# Substitutions in a nanobody against an archaeal PIN family toxin

The surface this nanobody covers is mostly helical, with a hydrophobic patch bordered by charged side chains and a loop along one edge. It belongs to a putative toxin-antitoxin system toxin component of the PIN family, from Archaea.

Target sequence: MRVVVDTNVLISALVGHGKPRRLLTELLERHQIVSSPQMLAEFVEVMSREKFAEVGRSRLASFLSILVRRATIVSVKHTRRVIAQDPEDDMVLSTALKASASCIVSGDEHLLGLKSFRGVKIVTVEEMLETLGPRTAAS

Starting nanobody (VHH, 116 residues): QLQLVESGGGLVQAGGSLRLSCTASGSTRMMGWFRQGPGKEREFVAVISVKRGKEYYVDSVKGRFTISRDNAKNTLYLQMNSLKSEDTAVYYCAAVSRGLDGYFYWGKGTRVTVSS

Co-folded model of the target and the binder:
Amino acid sequence: MRVVVDTNVLISALVGHGKPRRLLTELLERHQIVSSPQMLAEFVEVMSREKFAEVGRSRLASFLSILVRRATIVSVKHTRRVIAQDPEDDMVLSTALKASASCIVSGDEHLLGLKSFRGVKIVTVEEMLETLGPRTAAS
Amino acid sequence: QLQLVESGGGLVQAGGSLRLSCTASGSTRMMGWFRQGPGKEREFVAVISVKRGKEYYVDSVKGRFTISRDNAKNTLYLQMNSLKSEDTAVYYCAAVSRGLDGYFYWGKGTRVTVSS
Repeated sequence: MRVVVDTNVLISALVGHGKPRRLLTELLERHQIVSSPQMLAEFVEVMSREKFAEVGRSRLASFLSILVRRATIVSVKHTRRVIAQDPEDDMVLSTALKASASCIVSGDEHLLGLKSFRGVKIVTVEEMLETLGPRTAAS
Repeated sequence: QLQLVESGGGLVQAGGSLRLSCTASGSTRMMGWFRQGPGKEREFVAVISVKRGKEYYVDSVKGRFTISRDNAKNTLYLQMNSLKSEDTAVYYCAAVSRGLDGYFYWGKGTRVTVSS
């Protein structure tokens, strides 16, 4: 499936060892991550901040190489306004629509409050992991 | 709307060095270098954060290439040392403008050929 991953989820996956990292690994191995130039630029700038763990920053180069090579990068024209008060959320939604993504994975309460948008599901890391499930999941 | 002008490509012997330049016509939030080898897809080489100057490289060039930026001139550089035949490619400057649009702007590319 095609999945947009919010910037904060990507950061959590790079700096930690929990569920966000497990999800990112599964998405890179078996699914298609979708992004846009503006989301990629935001990700690089946020990861440059001094407060992020050195381990996370050392992994940034490897992840960025994989993301650029394997992810679908879609160009988004700024001709659509979805949520006027949050341009970053508008970019995430516009990216998902342009690329026909199935899901957005986010921890942002504004995005999660929508639950879905034009057929794109907006889910937490935990909800996405449950959707992807182990192979023994009942049919 | 954003214009990118590249220079510095050429023919160089393996083990040699080359410096690429890219001048942007306006403000950017991200600049970087990509390359496309013969019969291959375009791949990431390096990016630098505009605000903090932090550098990120693909593993195959780490330690050999250095990305840098002159903020006053809106100019991006790539210093390429210890060049190998697998570095042969057209090198593209890429940028994202500071505006709300969602485009990468691409230069026309500059060819680098590494002979053995």

All structures and binding outcomes here are computed predictions, and none comes from an experiment. Residues are numbered sequentially along each chain, not by an antibody scheme.

At the start, binder M30, V96 and F104 together cover target P37, L40, A41, V44 and I73, while binder F34 and F44 meet target L64, S65 and V68. Binder K51, R52 and K54 lie against target E45, S48 and R49. Each design makes substitutions in the running best, initially the starting nanobody.

## Design 1

Q: Does M30Y/Y103N compromise predicted binding relative to the running best?

A: Yes, it does. Binder M30 rests on target A41 and V44, and binder Y103 on target S75 and K77, but the variant cannot be placed reliably. Tyrosine may crowd the first site, or asparagine may cover too little of the second.

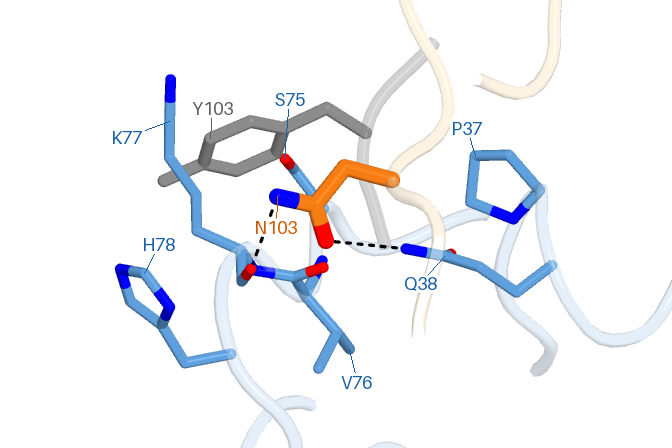
Y103N near target S75, V76 and K77, with the old side chain gray, the new one orange and target residues blue. Dashes in these pictures mark polar contacts in a single prediction; the text counts only contacts that most of the models share.

## Design 2

Q: What would you expect if S49R/R52Y were applied to the binder?

A: Expect weaker binding. Binder S49 only grazes target V44, E45 and S48, while binder R52 lies against target S48 and the like-charged R49. The variant has no dependable pose. Tyrosine removes one positive charge, but the new arginine adds another nearby, possibly where space is short.

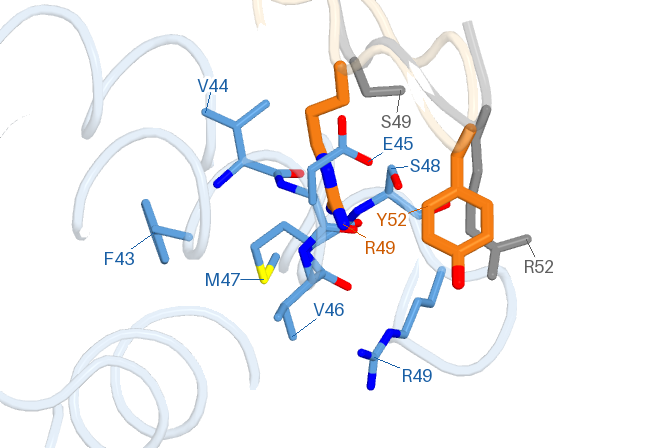
S49R/R52Y laid onto the earlier pose, near target E45, S48 and R49.

## Design 3

Q: Is it correct to say that S49Y/F104Y outperforms the running best in predicted binding?

A: No, it underperforms. Binder F104 sits against target P37, L40 and I73, a nonpolar patch that may not welcome a hydroxyl. A ring replacing the small binder S49 could also clash. With the variant's placement uncertain, either may be responsible.

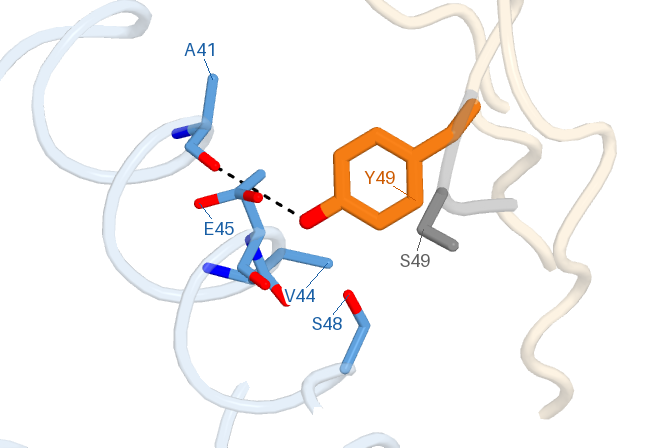
S49Y beside target V44, E45 and S48.

## Design 4

Q: Suppose R29Y/Y56R were present. Would the nanobody be predicted to become a poorer binder?

A: Yes, a poorer one. Binder R29 only brushes target Q38, A41 and E42, whereas binder Y56 leans on target V44 and L60. Putting a charge against those hydrophobic residues is a plausible cost, though no reliable pose confirms it.

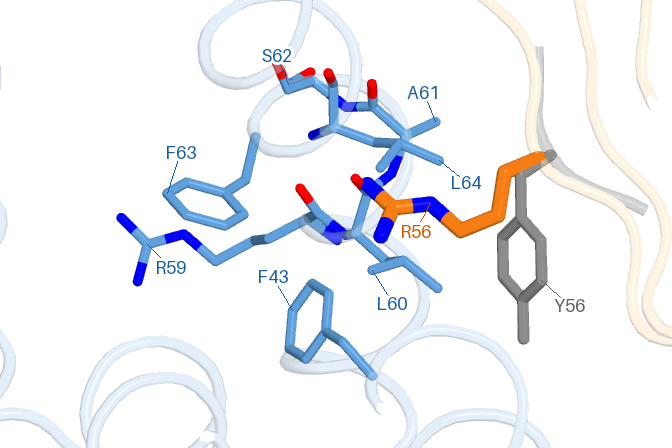
Y56R laid onto the earlier pose, near target L60, A61 and L64.

## Design 5

Q: Does S49K/V50Y compromise modelled binding?

A: Yes, so the starting nanobody remains the running best. Binder S49 contributes little contact and V50 nothing steady, yet the variant finds no convincing placement. Lysine might seem a good partner for target E45, but the extra bulk at either position may disturb the binder's local shape.

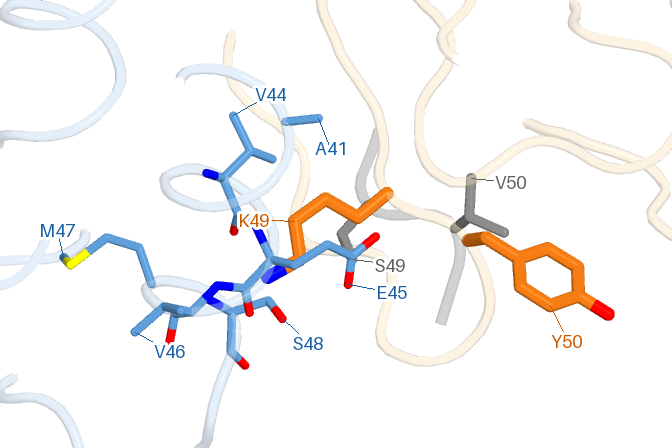
S49K/V50Y laid onto the earlier pose, near target V44, E45 and S48.

## Design 6

Q: What would you expect from R52Y/Y56L?

A: Expect much stronger binding; this becomes the running best. Binder Y52 lies against target E45, S48 and R49, without the charge repulsion that arginine faces there. Binder L56 keeps the contact with target L60 and exchanges target V44 for R57. Elsewhere, binder R29 gains a hydrogen bond to target Q38, contact with E42 and a salt bridge with E45.

Relief of repulsion is a reasonable inference, but neither substitution is tested alone. R52Y also appears in design 2, so its companion substitution evidently matters.

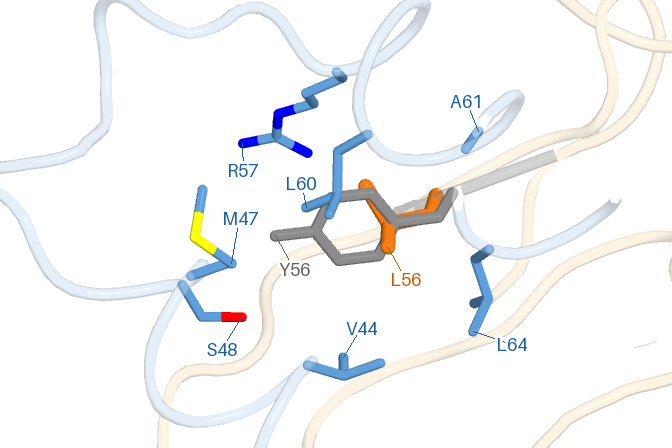
Y56L among target V44, R57 and L60.

## Design 7

Q: Is it correct to say that Y52R/L56F is predicted to outperform the running best?

A: No, it falls far short. Binder R52 forms a salt bridge with target E45 but again sits near the positive target R49, and binder R29 loses its new contacts. Binder F56 reaches target M47 and S48 as well as R57 and L60, and binder E41 pairs with target R69. These gains apparently do not offset the costs.

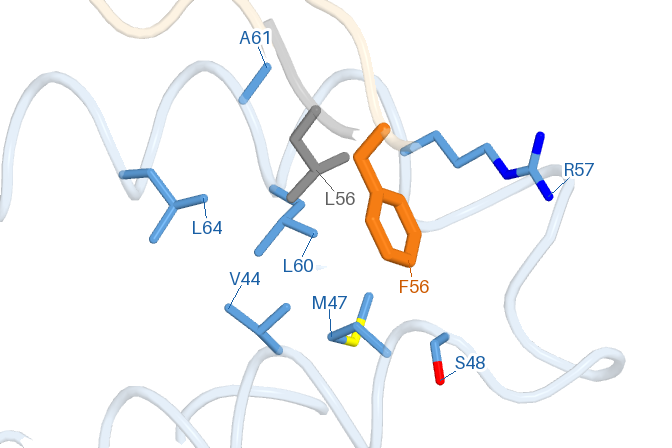
L56F among target M47, S48, R57 and L60.

## Design 8

Q: Suppose D101S/Y103L were present. Would predicted binding be poorer?

A: No, about as good as before, and the running best stays. Binder residue 101 hydrogen-bonds to target Q38 through its backbone, which serine supplies just as aspartate does. Binder L103 touches target S75 as tyrosine does. Neither the charge nor the ring seems essential here.

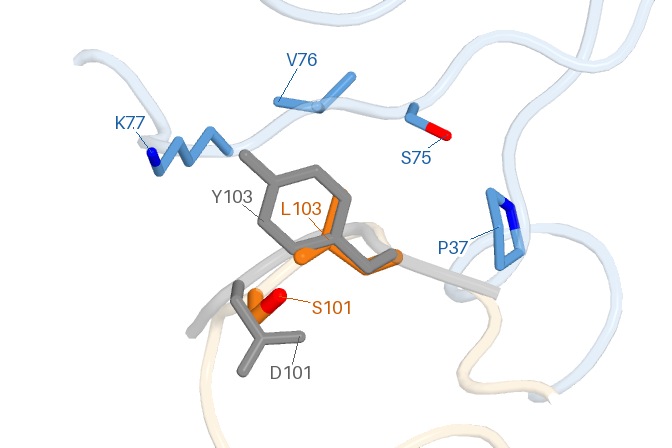
D101S/Y103L near target S75, V76 and K77.

## Design 9

Q: Does D101G/G102R compromise computed binding?

A: Yes, severely. In the running best, the backbone of binder D101 bonds to target Q38, and binder G102 pairs backbone to backbone with target V76. The variant has no trustworthy pose. Arginine may obstruct that close approach, or the new glycine may loosen the loop.

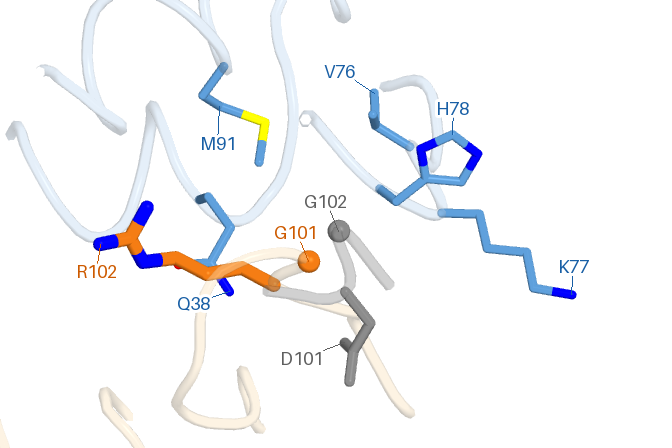
D101G/G102R laid onto the earlier pose, near target Q38, V76 and K77.

## Design 10

Q: What would you expect if the binder carried L56G/D101H?

A: Expect much weaker binding. Glycine removes the binder side chain that meets target R57 and L60, and histidine adds a ring where the binder backbone bonds to target Q38. Lost hydrophobic contact is a plausible cause, but the modelled complex is too uncertain to tell.

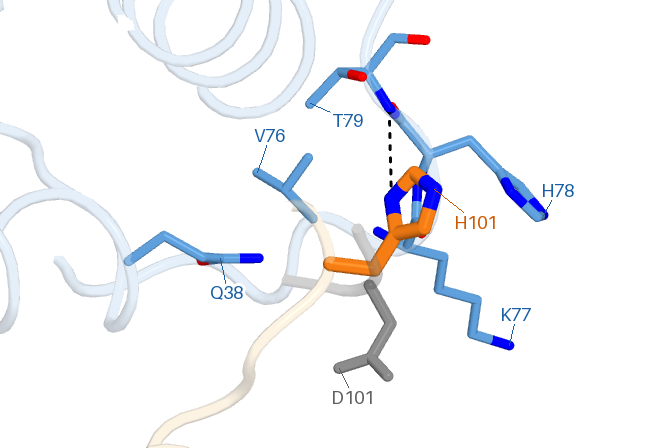
D101H near target Q38, K77 and H78.

## Design 11

Q: Is it correct to say that G102Q/F104I beats the running best in predicted binding?

A: No, it does far worse. Binder Q102 meets target P37 and bonds to the backbone of target Q38, but glycine's bond to target V76 is gone. Binder I104 keeps target P37 and adds I73. Farther away, binder Y52 loses target S48 and binder K54 loses target R57, suggesting a shift across the interface.

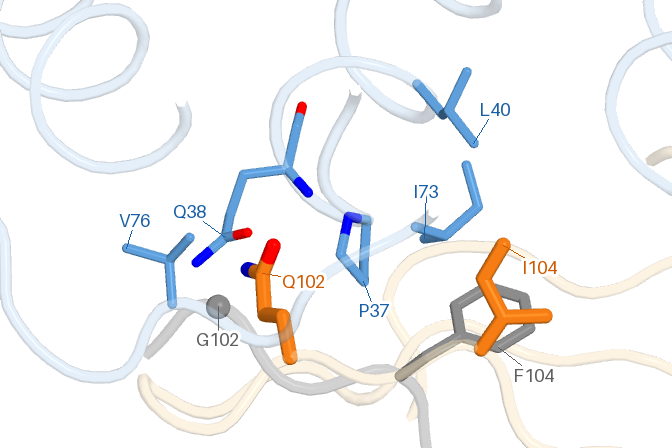
G102Q/F104I near target P37, Q38, I73 and V76.

## Design 12

Q: Suppose S49N/Y103W were present. Would this be a poorer binder in the model?

A: Yes, a far poorer one. Asparagine puts a larger polar group near target V44, E45 and S48, while tryptophan enlarges the binder ring that rests on target S75. Either may fit badly, but no dependable pose emerges to separate them.

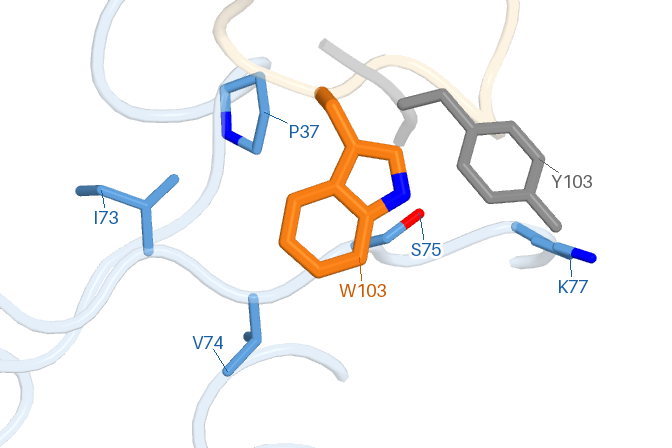
Y103W near target I73, S75 and K77.

## Design 13

Q: Does M30R/F104G compromise predicted binding?

A: Yes, greatly. Binder M30 covers target A41 and V44, and binder F104 covers target P37. Charging one side chain and deleting the other probably undermines contact with this nonpolar patch, although the variant cannot be positioned with confidence.

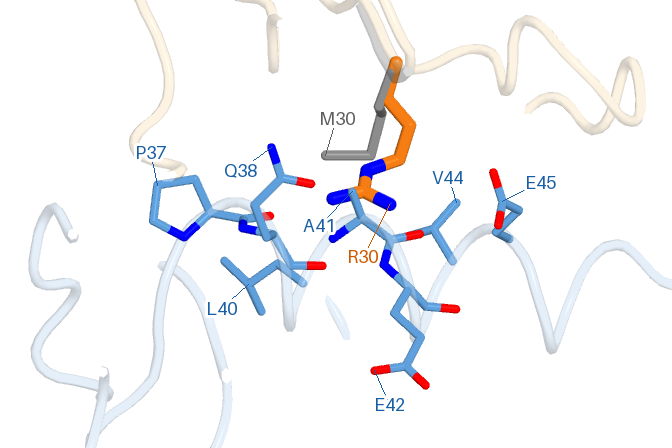
M30R laid onto the earlier pose, near target A41, V44 and E45.

## Design 14

Q: What would you expect from V96I/F104L?

A: Expect stronger binding; both substitutions join the running best. Binder I96 keeps target P37 and A41 while giving up Q38, and binder L104 still meets target P37, so the patch stays under hydrophobic cover. Binder M30 now reaches target E45, and binder E41 forms a salt bridge with target R69. Meanwhile, binder R29 loses target Q38 and E42, and binder Y52 loses target S48. The pair may seat the binder better, but these mixed changes give no clear explanation.

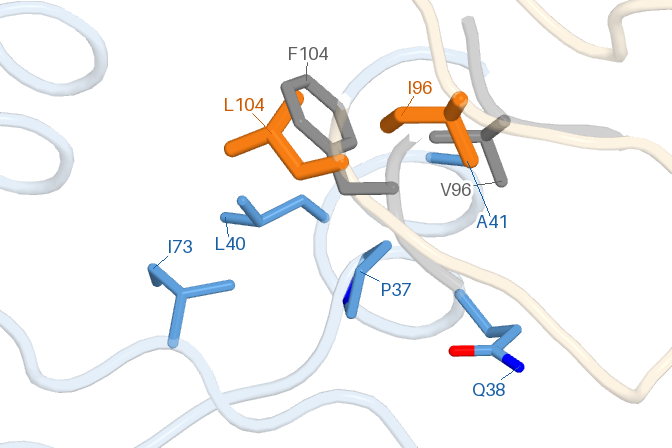
V96I/F104L near target P37, Q38 and A41.

## Design 15

Q: Is it correct to say that L100Q/G102N outperforms the running best in modelled binding?

A: No, it underperforms by a wide margin. Binder L100 makes a backbone hydrogen bond to target Q38, whereas Q100 only skims target K77 and H78. Binder N102 presses on target Q38, which glycine merely grazes. The loop appears to rearrange at the expense of that bond.

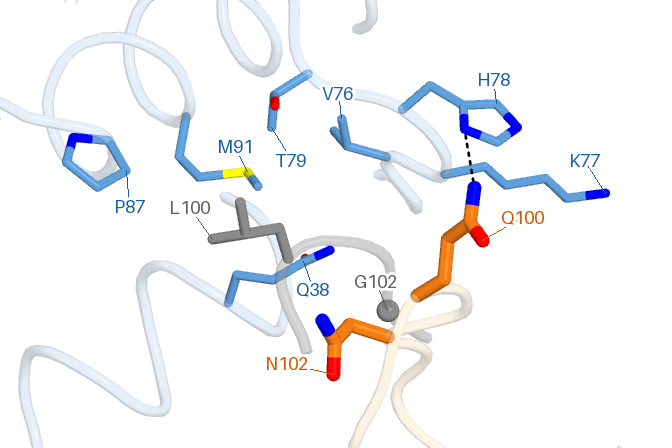
L100Q/G102N near target Q38, K77 and H78.

## Design 16

Q: Suppose S49R/G102R were present. Would predicted binding suffer?

A: Yes, badly. Binder S49 lightly touches target E45, and binder G102 skims target P37, Q38, S75 and V76. The variant has no reliable placement. Both arginines also occur in earlier losing designs, consistent with limited room at these sites.

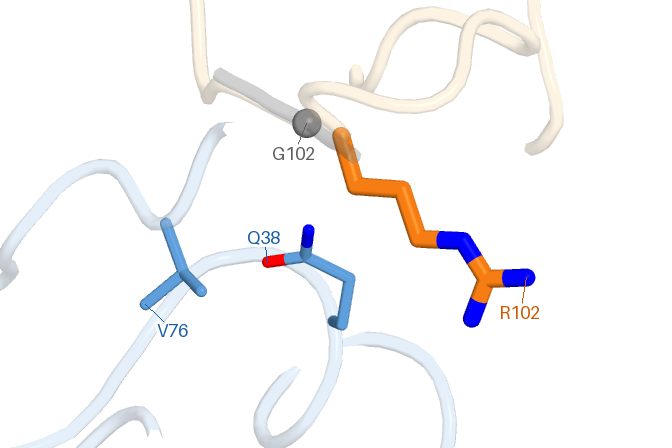
G102R laid onto the earlier pose, near target Q38 and V76.

## Design 17

Q: Does S49V/D101N compromise predicted binding relative to the running best?

A: No, it is an improvement and is kept. Binder V49 settles against target E45 and S48, where serine offers little contact. Binder N101 retains target K77 but loses aspartate's hydrogen bond to the backbone of target H78. Binder L56 gains target S48, while binder L104 leaves target P37. Compact valine may fill a space unsuited to longer or more polar replacements, though its effect is not isolated.

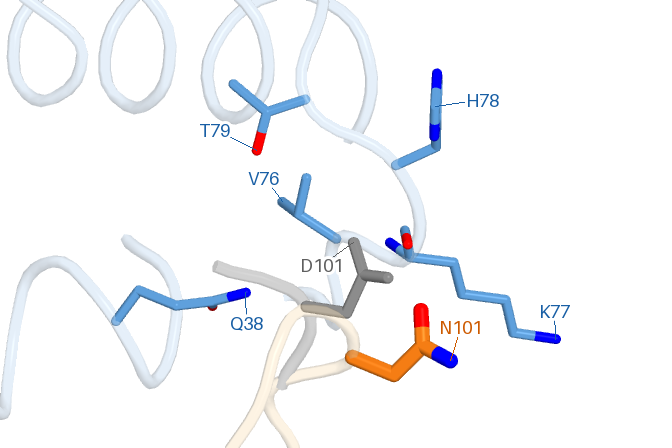
D101N near target Q38, K77 and H78.

## What this target wants from a binder

The best overall is design 17, which carries S49V/R52Y/Y56L/V96I/D101N/F104L. It has a confidently modelled interface and is predicted to bind far better than the start.

Final sequence: QLQLVESGGGLVQAGGSLRLSCTASGSTRMMGWFRQGPGKEREFVAVIVVKYGKELYVDSVKGRFTISRDNAKNTLYLQMNSLKSEDTAVYYCAAISRGLNGYLYWGKGTRVTVSS

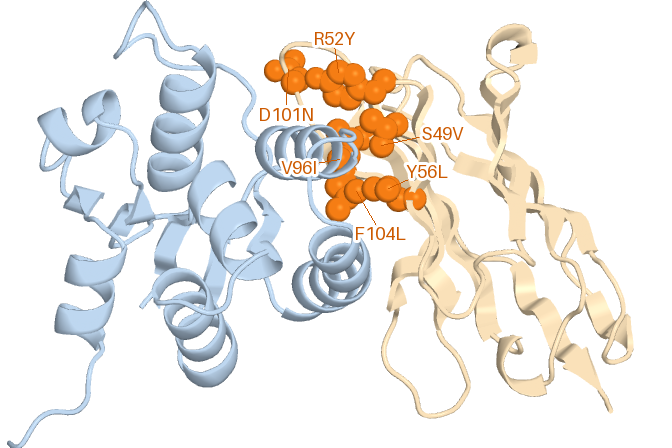
The final complex, with the target pale blue, the binder pale orange and side chains that differ from the start as orange spheres.

Because the substitutions come in pairs, preferences at single positions are inferences. The predictions favor hydrophobic cover on the helices: binder M30 and I96 over target P37, A41 and V44, and binder F34, F44 and W106 over target A61, L64 and V68. Leucine is favored at binder positions 56 and 104, and shape seems to matter, since designs with F56 or I104 fare poorly.

Around target E45, S48 and R49, the predictions favor compact valine at binder position 49 and neutral tyrosine at 52. Salt bridges join binder R29 to target E45, binder E41 to target R69, and binder K62 to target E54.

In the binder loop facing target Q38 and S75 to K77, they favor keeping G102 and the backbone bond from L100. Binder position 101 accepts small polar residues (aspartate, serine or asparagine), and 103 accepts tyrosine or leucine.

The predictions argue against adding a side chain at binder position 102, long or bulky residues at 49, arginine at 30, 52 or 56, and glycine at 56 or 104.